# Charge pairing and aromatic contact on a ricin B lectin domain: single mutations in a helical minibinder

## The site and the starting design

The chosen site poses a mixed chemical problem. Basic and acidic side chains alternate across a set of loops, so a charge that suits one target residue may repel its neighbor. Among them lie an exposed aromatic ring, small hydroxyl-bearing residues and open backbone. A binder must match each charge locally and still bury enough nonpolar surface to hold the two proteins together.

The target is a ricin B lectin domain-containing protein from Steccherinum ochraceum; the sequence used may be one domain of it.

Target sequence: MTTQTGIIPTGTYVLTNVGASNIAALLDGNDGTPVTGEVNEQTNKGKWIVERLSNNNYTFKNFEYPSRYANVGNRPGTGVNVQGKPGPTQYVVQETRETGKYTIKPVDADPIWGLPDTHTGTPVELRTSFGDKSNWWVFTK

The binder is an 88-residue helical minibinder.

Starting design: NNASLENLSPEEREKELAERAEFDKIFDVIKAKFKEVMASDGKMSFDDAEKEMLKIIKNASPHDQKFLKLELVQWRKLYEKKMRELAQ

Predicted complex (target, then binder):
């Protein structure tokens, strides 16, 4: 088996959680609204403008609410929610041992985006297990 | 979407799926050991559990061992954080 080599190009994507099957969505444009796991209804709320920066880090801007970025604040750590905020957090997007499946990690912290359960409305939060499929995401245009 | 599997022959795809299943089994076993250590509130040694987990990890392919060892690095950080909190 080869090492991970997948690079997500800049584009607009739906982010589907491998373990939960829910997608990451922002349900309103208010400051600090949590990004949540939702059923994919093919709405713009579940679409993300994913930009690969010149430093190879990523930002995630909501397609429906383009003034809102996925942001984990100044003290990212295990259990912190991903929220819609005016400014971005920068992320490392890394392919897992399974090609086509990715983790999303804040540049300055170890834990990664994940869903702790399969319920709609559950906030996406930072979680620690890299091998847990509930912390893996598929990027689909 | 199984784009990574599309470029494989049927035989290669079957082998890859078997390796993924084996990875999942190994991951579940070591995760259960880690949960037991964390629930012990310091009564079980992470160092001793890590030695056991590394023996189990050796059953994975060399590629998959890399990812399983990354788990141990993160789990040690969680363990050390919990031990600091218990010592307060």
């Amino acid at each position: 088996m080869t090492t991970q080599t997948g690079i997500i190009p800049t584009g607009t994507y739906v982010l589907t959680n491998v373990g939960a099957s829910n997608i990451a969505a922002l349900l309103d444009g208010n400051d600090g609204t949590p990004v949540t796991g939702e059923v994919n209804e093919q709405t713009n709320k579940g679409k993300w403008i994913v930009e690969r920066l010149s430093n190879n880090n990523y930002t995630f801007k909501n397609f429906e609410y383009p003034s809102r970025y996925a942001n984990v604040g100044n003290r990212p750590g295990t259990g912190v929610n991903v929220q819609g905020k005016p400014g971005p957090t920068q992320y490392v997007v890394q392919e897992t041992r399974e090609t086509g499946k990715y983790t999303i990690k804040p540049v300055d912290a170890d834990p990664i985006w994940g869903l702790p359960d399969t319920h709609t409305g559950t906030p996406v939060e930072l979680r620690t297990s890299f091998g847990d499929k509930s912390n893996w995401w598929v990027f689909t245009k | 979407n199984n784009a990574s599997l599309e470029n494989l022959s049927p035989e290669e795809r079957e082998k890859e799926l078997a390796e993924r299943a084996e990875f999942d089994k190994i991951f579940d076993v070591i995760k259960a050991k880690f949960k037991e250590v964390m629930a012990s509130d310091g009564k079980m040694s992470f160092d001793d559990a890590e030695k056991e987990m590394l023996k189990i990890i050796k059953n994975a392919s060399p590629h998959d061992q890399k990812f399983l060892k990354l788990e141990l690095v993160q789990w040690r950080k969680l363990y050390e954080k919990k031990m600091r909190e218990l010592a307060q």

On the target, Arg97, Lys101 and Lys133 supply positive charge, Glu98, Asp110 and Asp132 supply negative charge, and Phe130 is the central aromatic residue. The binder meets them with helix 1 and helix 3. Structures and rankings alike are computed: every gain, loss or lack of change reported here is an estimate, not a measurement. Whether any of these designs binds in reality is unknown.

Each trial changes the best design so far, which at the outset is the starting design.

## Trial 1: Phe23→Glu

Binder Phe23, on helix 1, lies against target Arg97. The mutation replaces its aromatic ring with an acid. The variant ranks far lower, and the starting design is kept. The model no longer places the binder confidently, so no new contacts can be read. A likely reason is the loss of nonpolar surface, which a possible charge attraction to Arg97 does not make up for.

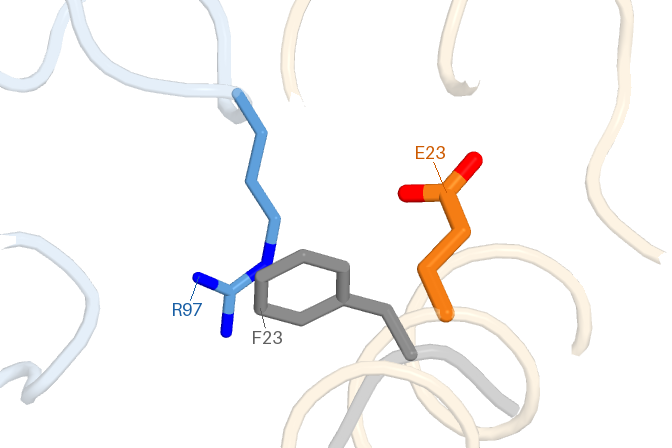
Close-up of Phe23→Glu on the binder, with target residue Arg97. Each close-up shows one of several predicted models, with close polar atoms joined by dashes; the discussion ignores those that don't recur across predictions.

## Trial 2: Phe27→Leu

One turn further along helix 1, binder Phe27 covers target Gly131 and Asp132. Leucine is also nonpolar but has no aromatic ring. Predicted affinity is far lower, and the mutation is not carried forward. The predicted complex is too uncertain to show what Leu27 touches. The flat ring probably covers this loop better than a branched aliphatic side chain.

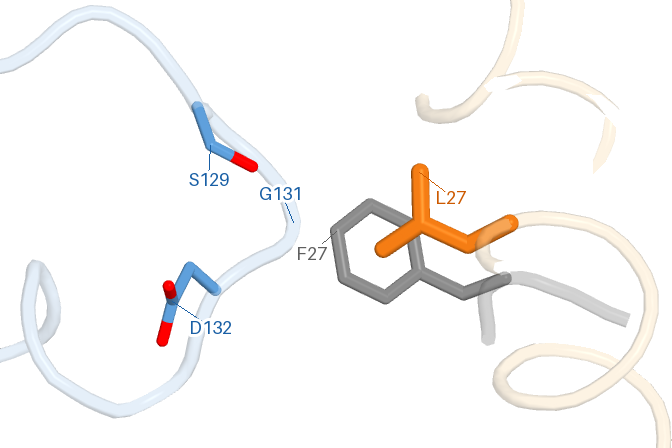
Close-up of Phe27→Leu on the binder, with target residues Ser129, Gly131 and Asp132.

## Trial 3: Lys77→Tyr

Binder Lys77, on helix 3, forms a salt bridge with target Asp110. Tyrosine offers a ring and a hydroxyl in place of the positive charge. The result is a far poorer predicted binder, and the starting design stays in place. No reliable arrangement of the two proteins emerges. The simplest inference is that Asp110 is left without its charge partner.

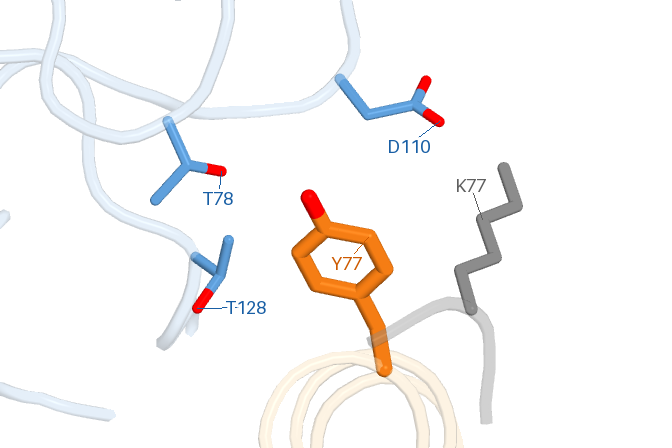
Close-up of Lys77→Tyr on the binder, with target residues Thr78, Asp110 and Thr128.

## Trial 4: His63→Ser

Binder His63 sits near the start of helix 3 and makes only slight contact with target Arg97. Serine is smaller and lacks the ring. The variant ranks lower, a plain loss rather than a large one, and is set aside. Its placement on the target is not confident. The lost bulk may matter, but so light a contact does not fully explain the drop.

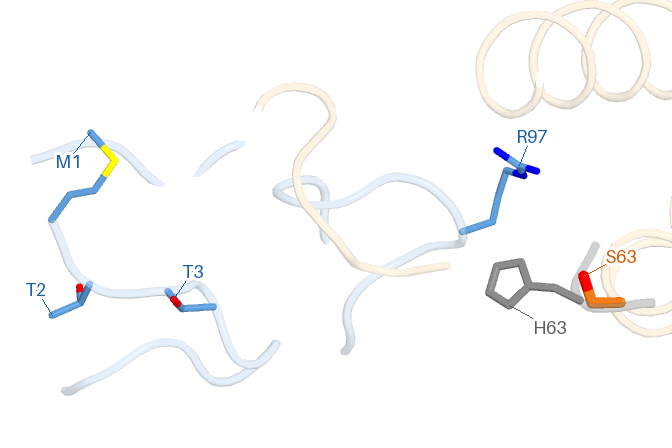
Close-up of His63→Ser on the binder, with target residues Met1, Thr2, Thr3 and Arg97.

## Trial 5: Lys77→Ile

This mutation returns to binder Lys77 and its salt bridge with target Asp110, now substituting a purely nonpolar side chain. Predicted affinity is far lower, so Lys77 is retained. Once again the model gives no dependable pose. Isoleucine, like tyrosine before it, cannot pair with the acid, which fits the view that positive charge is what counts here.

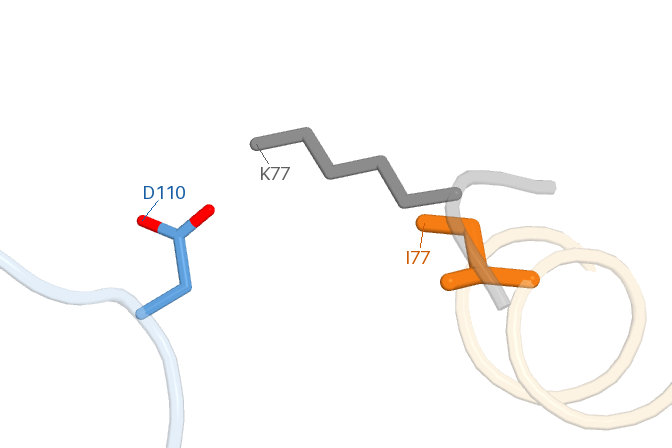
Close-up of Lys77→Ile on the binder, with target residue Asp110.

## Trial 6: Glu19→Lys

Binder Glu19, on helix 1, has a marginal contact with target Arg97. The mutation reverses its charge. The variant is a far poorer predicted binder, and the best design so far is unchanged. Its contacts cannot be assigned with confidence. A second positive charge near Arg97 would be expected to repel it, whereas glutamate is compatible with it.

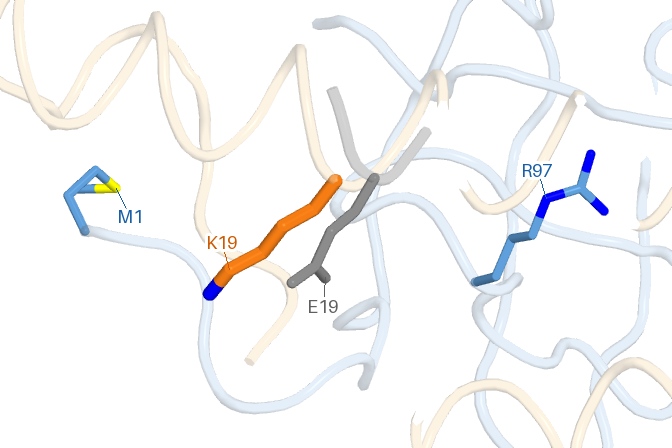
Close-up of Glu19→Lys on the binder, with target residues Met1 and Arg97.

## Trial 7: Gln74→Tyr

Binder Gln74, on helix 3, rests against target Asp110 and Phe130. Tyrosine could in principle add aromatic contact with Phe130, at the cost of greater size. It ranks far lower, and Gln74 stays. The prediction does not settle on one binding arrangement. The larger ring may be too bulky for this place, though without a trusted pose that remains a guess.

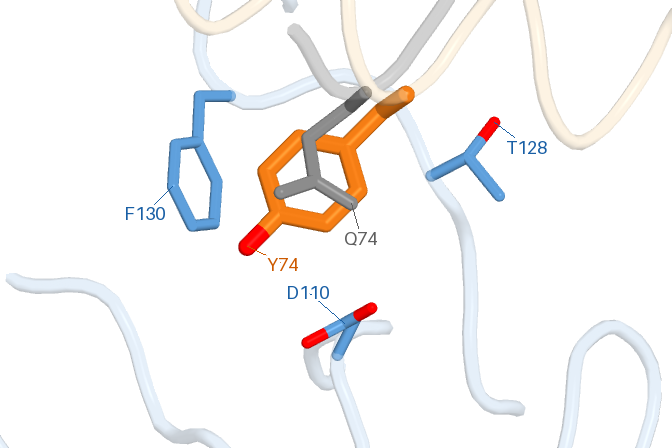
Close-up of Gln74→Tyr on the binder, with target residues Asp110, Thr128 and Phe130.

## Trial 8: Phe27→Tyr

Here binder Phe27, which lies over target Gly131 and Asp132, keeps its aromatic ring and gains a hydroxyl. The variant ranks higher than the starting design and becomes the best design so far. Tyr27 still covers both residues and adds a side-chain hydrogen bond to the backbone of Gly131. Binder Phe67 also gains contact with target Phe130. The likely benefit is a polar interaction added without giving up the ring.

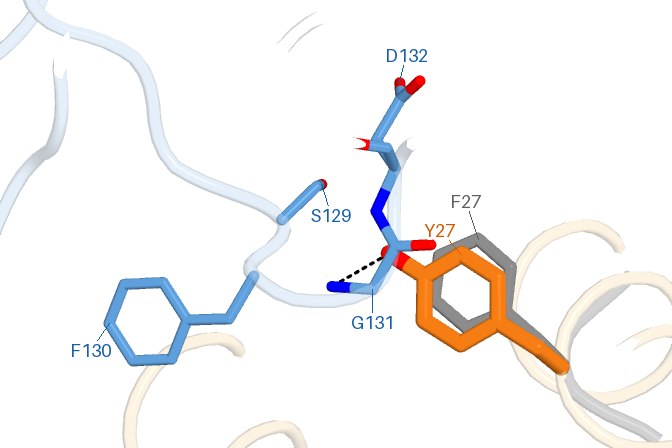
Close-up of Phe27→Tyr on the binder, with target residues Ser129, Phe130, Gly131 and Asp132.

## Trial 9: Glu19→Trp

With Tyr27 in place, binder Glu19 is mutated again. It still makes only a marginal contact with target Arg97, and tryptophan exchanges its acid for a large ring system. Predicted affinity is far lower, and the Tyr27 design remains the best. No confident interface is predicted. Like lysine, tryptophan removes the negative charge near Arg97; its bulk may add to the problem.

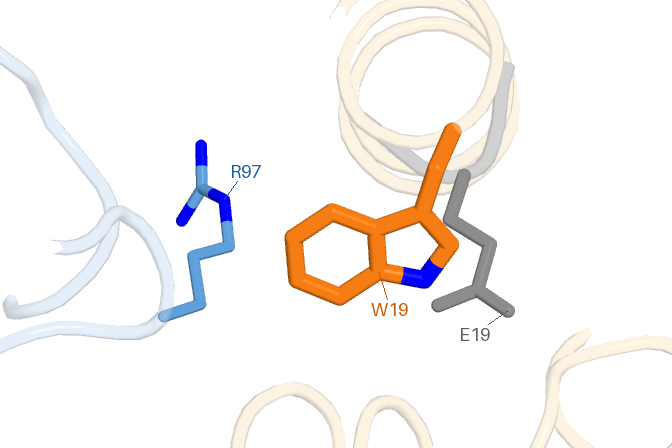
Close-up of Glu19→Trp on the binder, with target residue Arg97.

## Trial 10: Arg20→Gln

Binder Arg20, on helix 1, forms a salt bridge with target Glu98 and also contacts Arg97, although Arg97 and Lys101 place like charge nearby. Glutamine is polar but neutral. The variant ranks far lower and is not adopted. Its pose is unreliable. Removing the charge eases any repulsion but also removes the partner of Glu98, and that loss probably weighs more.

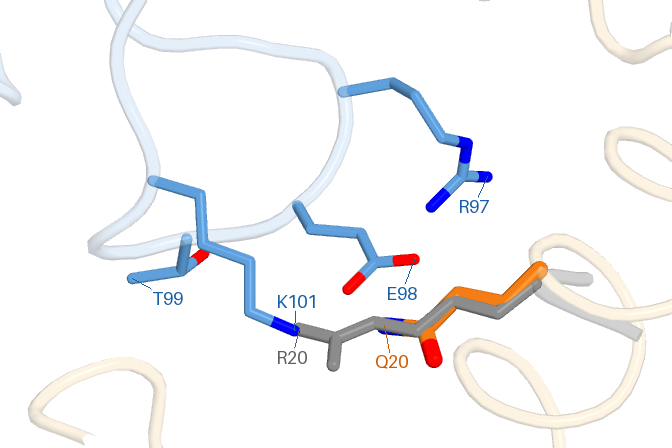
Close-up of Arg20→Gln on the binder, with target residues Arg97, Glu98, Thr99 and Lys101.

## Trial 11: Tyr27→Lys

Binder Tyr27 now covers target Gly131 and Asp132 and hydrogen-bonds to the backbone of Gly131. Lysine brings a positive charge close to Asp132 but no ring. This is a far poorer predicted binder, so Tyr27 is kept. The model loses confidence in how the chains meet. Possible attraction to Asp132 apparently does not replace aromatic coverage.

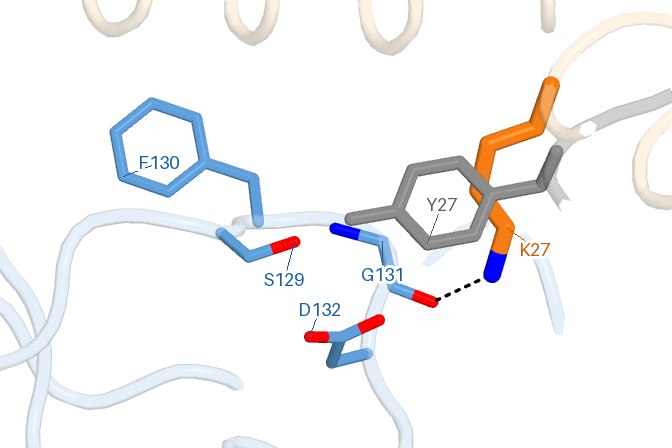
Close-up of Tyr27→Lys on the binder, with target residues Ser129, Phe130, Gly131 and Asp132.

## Trial 12: Arg20→Lys

Binder Arg20 again starts with its salt bridge to target Glu98 and its contact with Arg97. Unlike glutamine, lysine preserves the positive charge. Even so, predicted affinity is far lower, and arginine remains. No confident pose supports a detailed comparison. Charge alone seems insufficient here; arginine's larger, flatter end group may be needed as well.

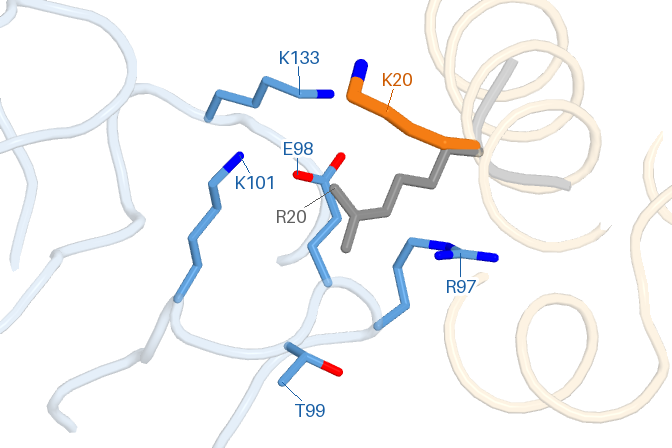
Close-up of Arg20→Lys on the binder, laid onto the earlier design's pose, with target residues Arg97, Glu98, Thr99, Lys101 and Lys133.

## Trial 13: Glu71→Asp

Binder Glu71, on helix 3, touches target Ser129 and Phe130, and its side chain hydrogen-bonds to the backbone of Phe130 and Gly131. Aspartate keeps the acid but is shorter. The variant ranks far higher and becomes the best design so far, now carrying Tyr27 and Asp71. Asp71 retains all those contacts. Around it, Leu70 reaches Phe130, Trp75 hydrogen-bonds to Ser129, and Tyr27 exchanges its Gly131 backbone bond for one to Asp132. The shorter acid may allow a better fit among its neighbors.

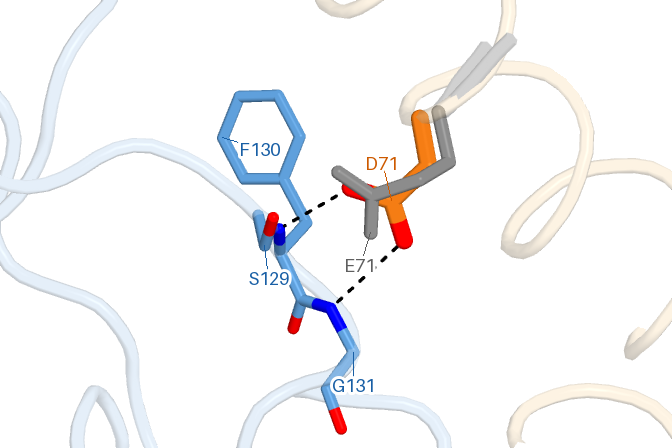
Close-up of Glu71→Asp on the binder, with target residues Ser129, Phe130 and Gly131.

## Trial 14: Glu16→Arg

Binder Glu16, on helix 1, forms a salt bridge with target Arg97. Arginine reverses the charge. The variant ranks lower, and Glu16 is retained. Arg16 has no steady target contact. Binder Asp24 picks up a salt bridge with Arg97 while Asp64 loses its own, and Phe67 gives up Phe130. Repulsion between like charges is the likely cause of this rearrangement.

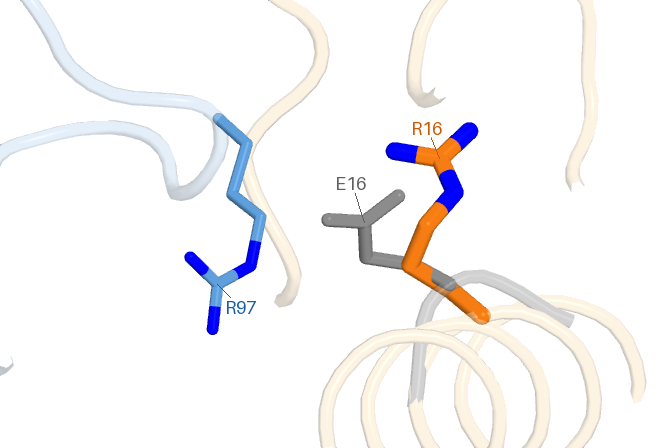
Close-up of Glu16→Arg on the binder, with target residue Arg97.

## Trial 15: Asp64→His

Binder Asp64, on helix 3, contacts target Arg97 and forms a salt bridge with it. Histidine replaces the acid with a ring that is at most weakly basic. Predicted affinity is far lower, and the mutation is dropped. His64 holds no steady contact, and Glu16 also loses its salt bridge with Arg97. Asp24 gains one, and Gln74 gains a hydrogen bond to the backbone of Asp110, but these do not rescue the ranking. Arg97 appears to need the acid at position 64.

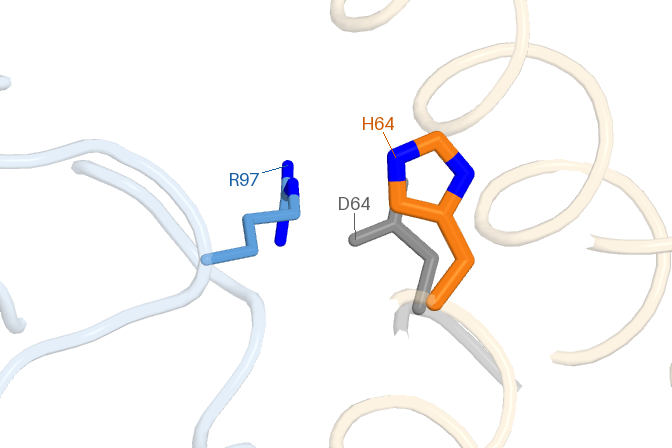
Close-up of Asp64→His on the binder, with target residue Arg97.

## Trial 16: Lys31→Asp

Binder Lys31, on helix 1, forms a salt bridge with target Asp132. Aspartate turns that attraction into a meeting of like charges. The result is a poorer predicted binder, and Lys31 stays. Asp31 makes no steady contact; Tyr27 loses its hydrogen bonds to Asp132, and Phe67 loses Phe130. Repulsion from Asp132 plausibly accounts for the decline.

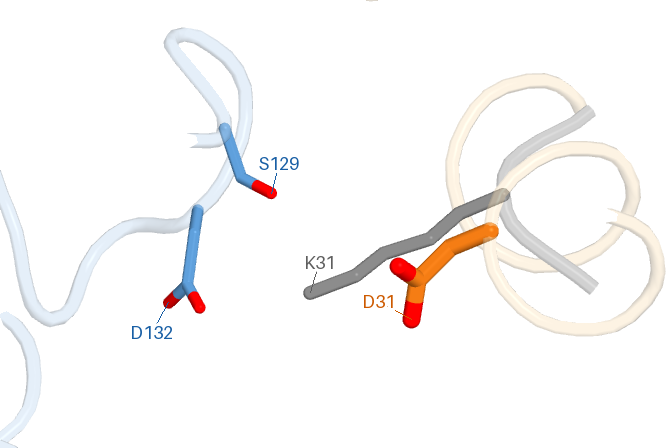
Close-up of Lys31→Asp on the binder, with target residues Ser129 and Asp132.

## Trial 17: Asp64→Trp

Binder Asp64 is changed once more, from the acid paired with target Arg97 to a large aromatic residue. The variant ranks far lower and is rejected. The predicted pose is not trustworthy. Tryptophan might lie against Arg97, but like histidine it cannot supply the missing negative charge.

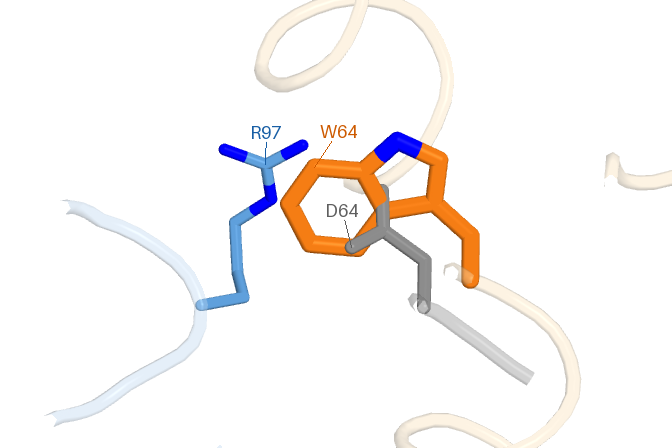
Close-up of Asp64→Trp on the binder, laid onto the earlier design's pose, with target residue Arg97.

## The overall best design

The best design overall carries two mutations, Phe27→Tyr and Glu71→Asp. It ranks far higher than the starting design, and its interface is predicted with confidence.

Final design: NNASLENLSPEEREKELAERAEFDKIYDVIKAKFKEVMASDGKMSFDDAEKEMLKIIKNASPHDQKFLKLDLVQWRKLYEKKMRELAQ

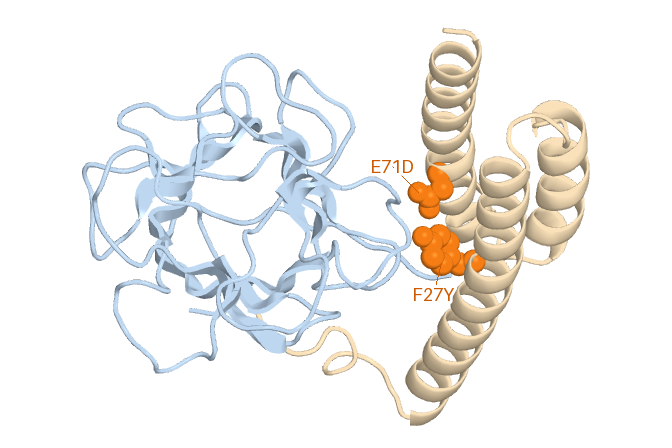
The whole final complex, with the target in pale blue, the binder in pale orange, and the side chains that differ from the start as orange spheres.

## What this target wants from a binder

The predictions favor a binder that answers each target charge individually. Arg97 calls for acids: Glu16 and Asp64 pair with it, and replacing either is unfavorable. Glu19, close by, is also best left acidic. Asp110 and Asp132 call for the positive charges of Lys77 and Lys31. Glu98 favors arginine at position 20, where neither neutral glutamine nor charged lysine suffices.

Nonpolar contact matters just as much. Phe23 should not become an acid. Position 27 favors an aromatic ring, best with a hydroxyl; leucine and lysine both fail there. Along helix 3, a short acid at position 71 suits the backbone around Phe130 and Gly131, while Gln74 should not give way to tyrosine. His63 is preferable to serine, for reasons the contacts leave unclear. Phe67 and Leu70 also meet Phe130 in the final model, but neither was mutated, so their importance is only inferred.

Above all, avoid reversing charge beside Arg97 or Asp132, and avoid trading a paired charge for a bulky ring.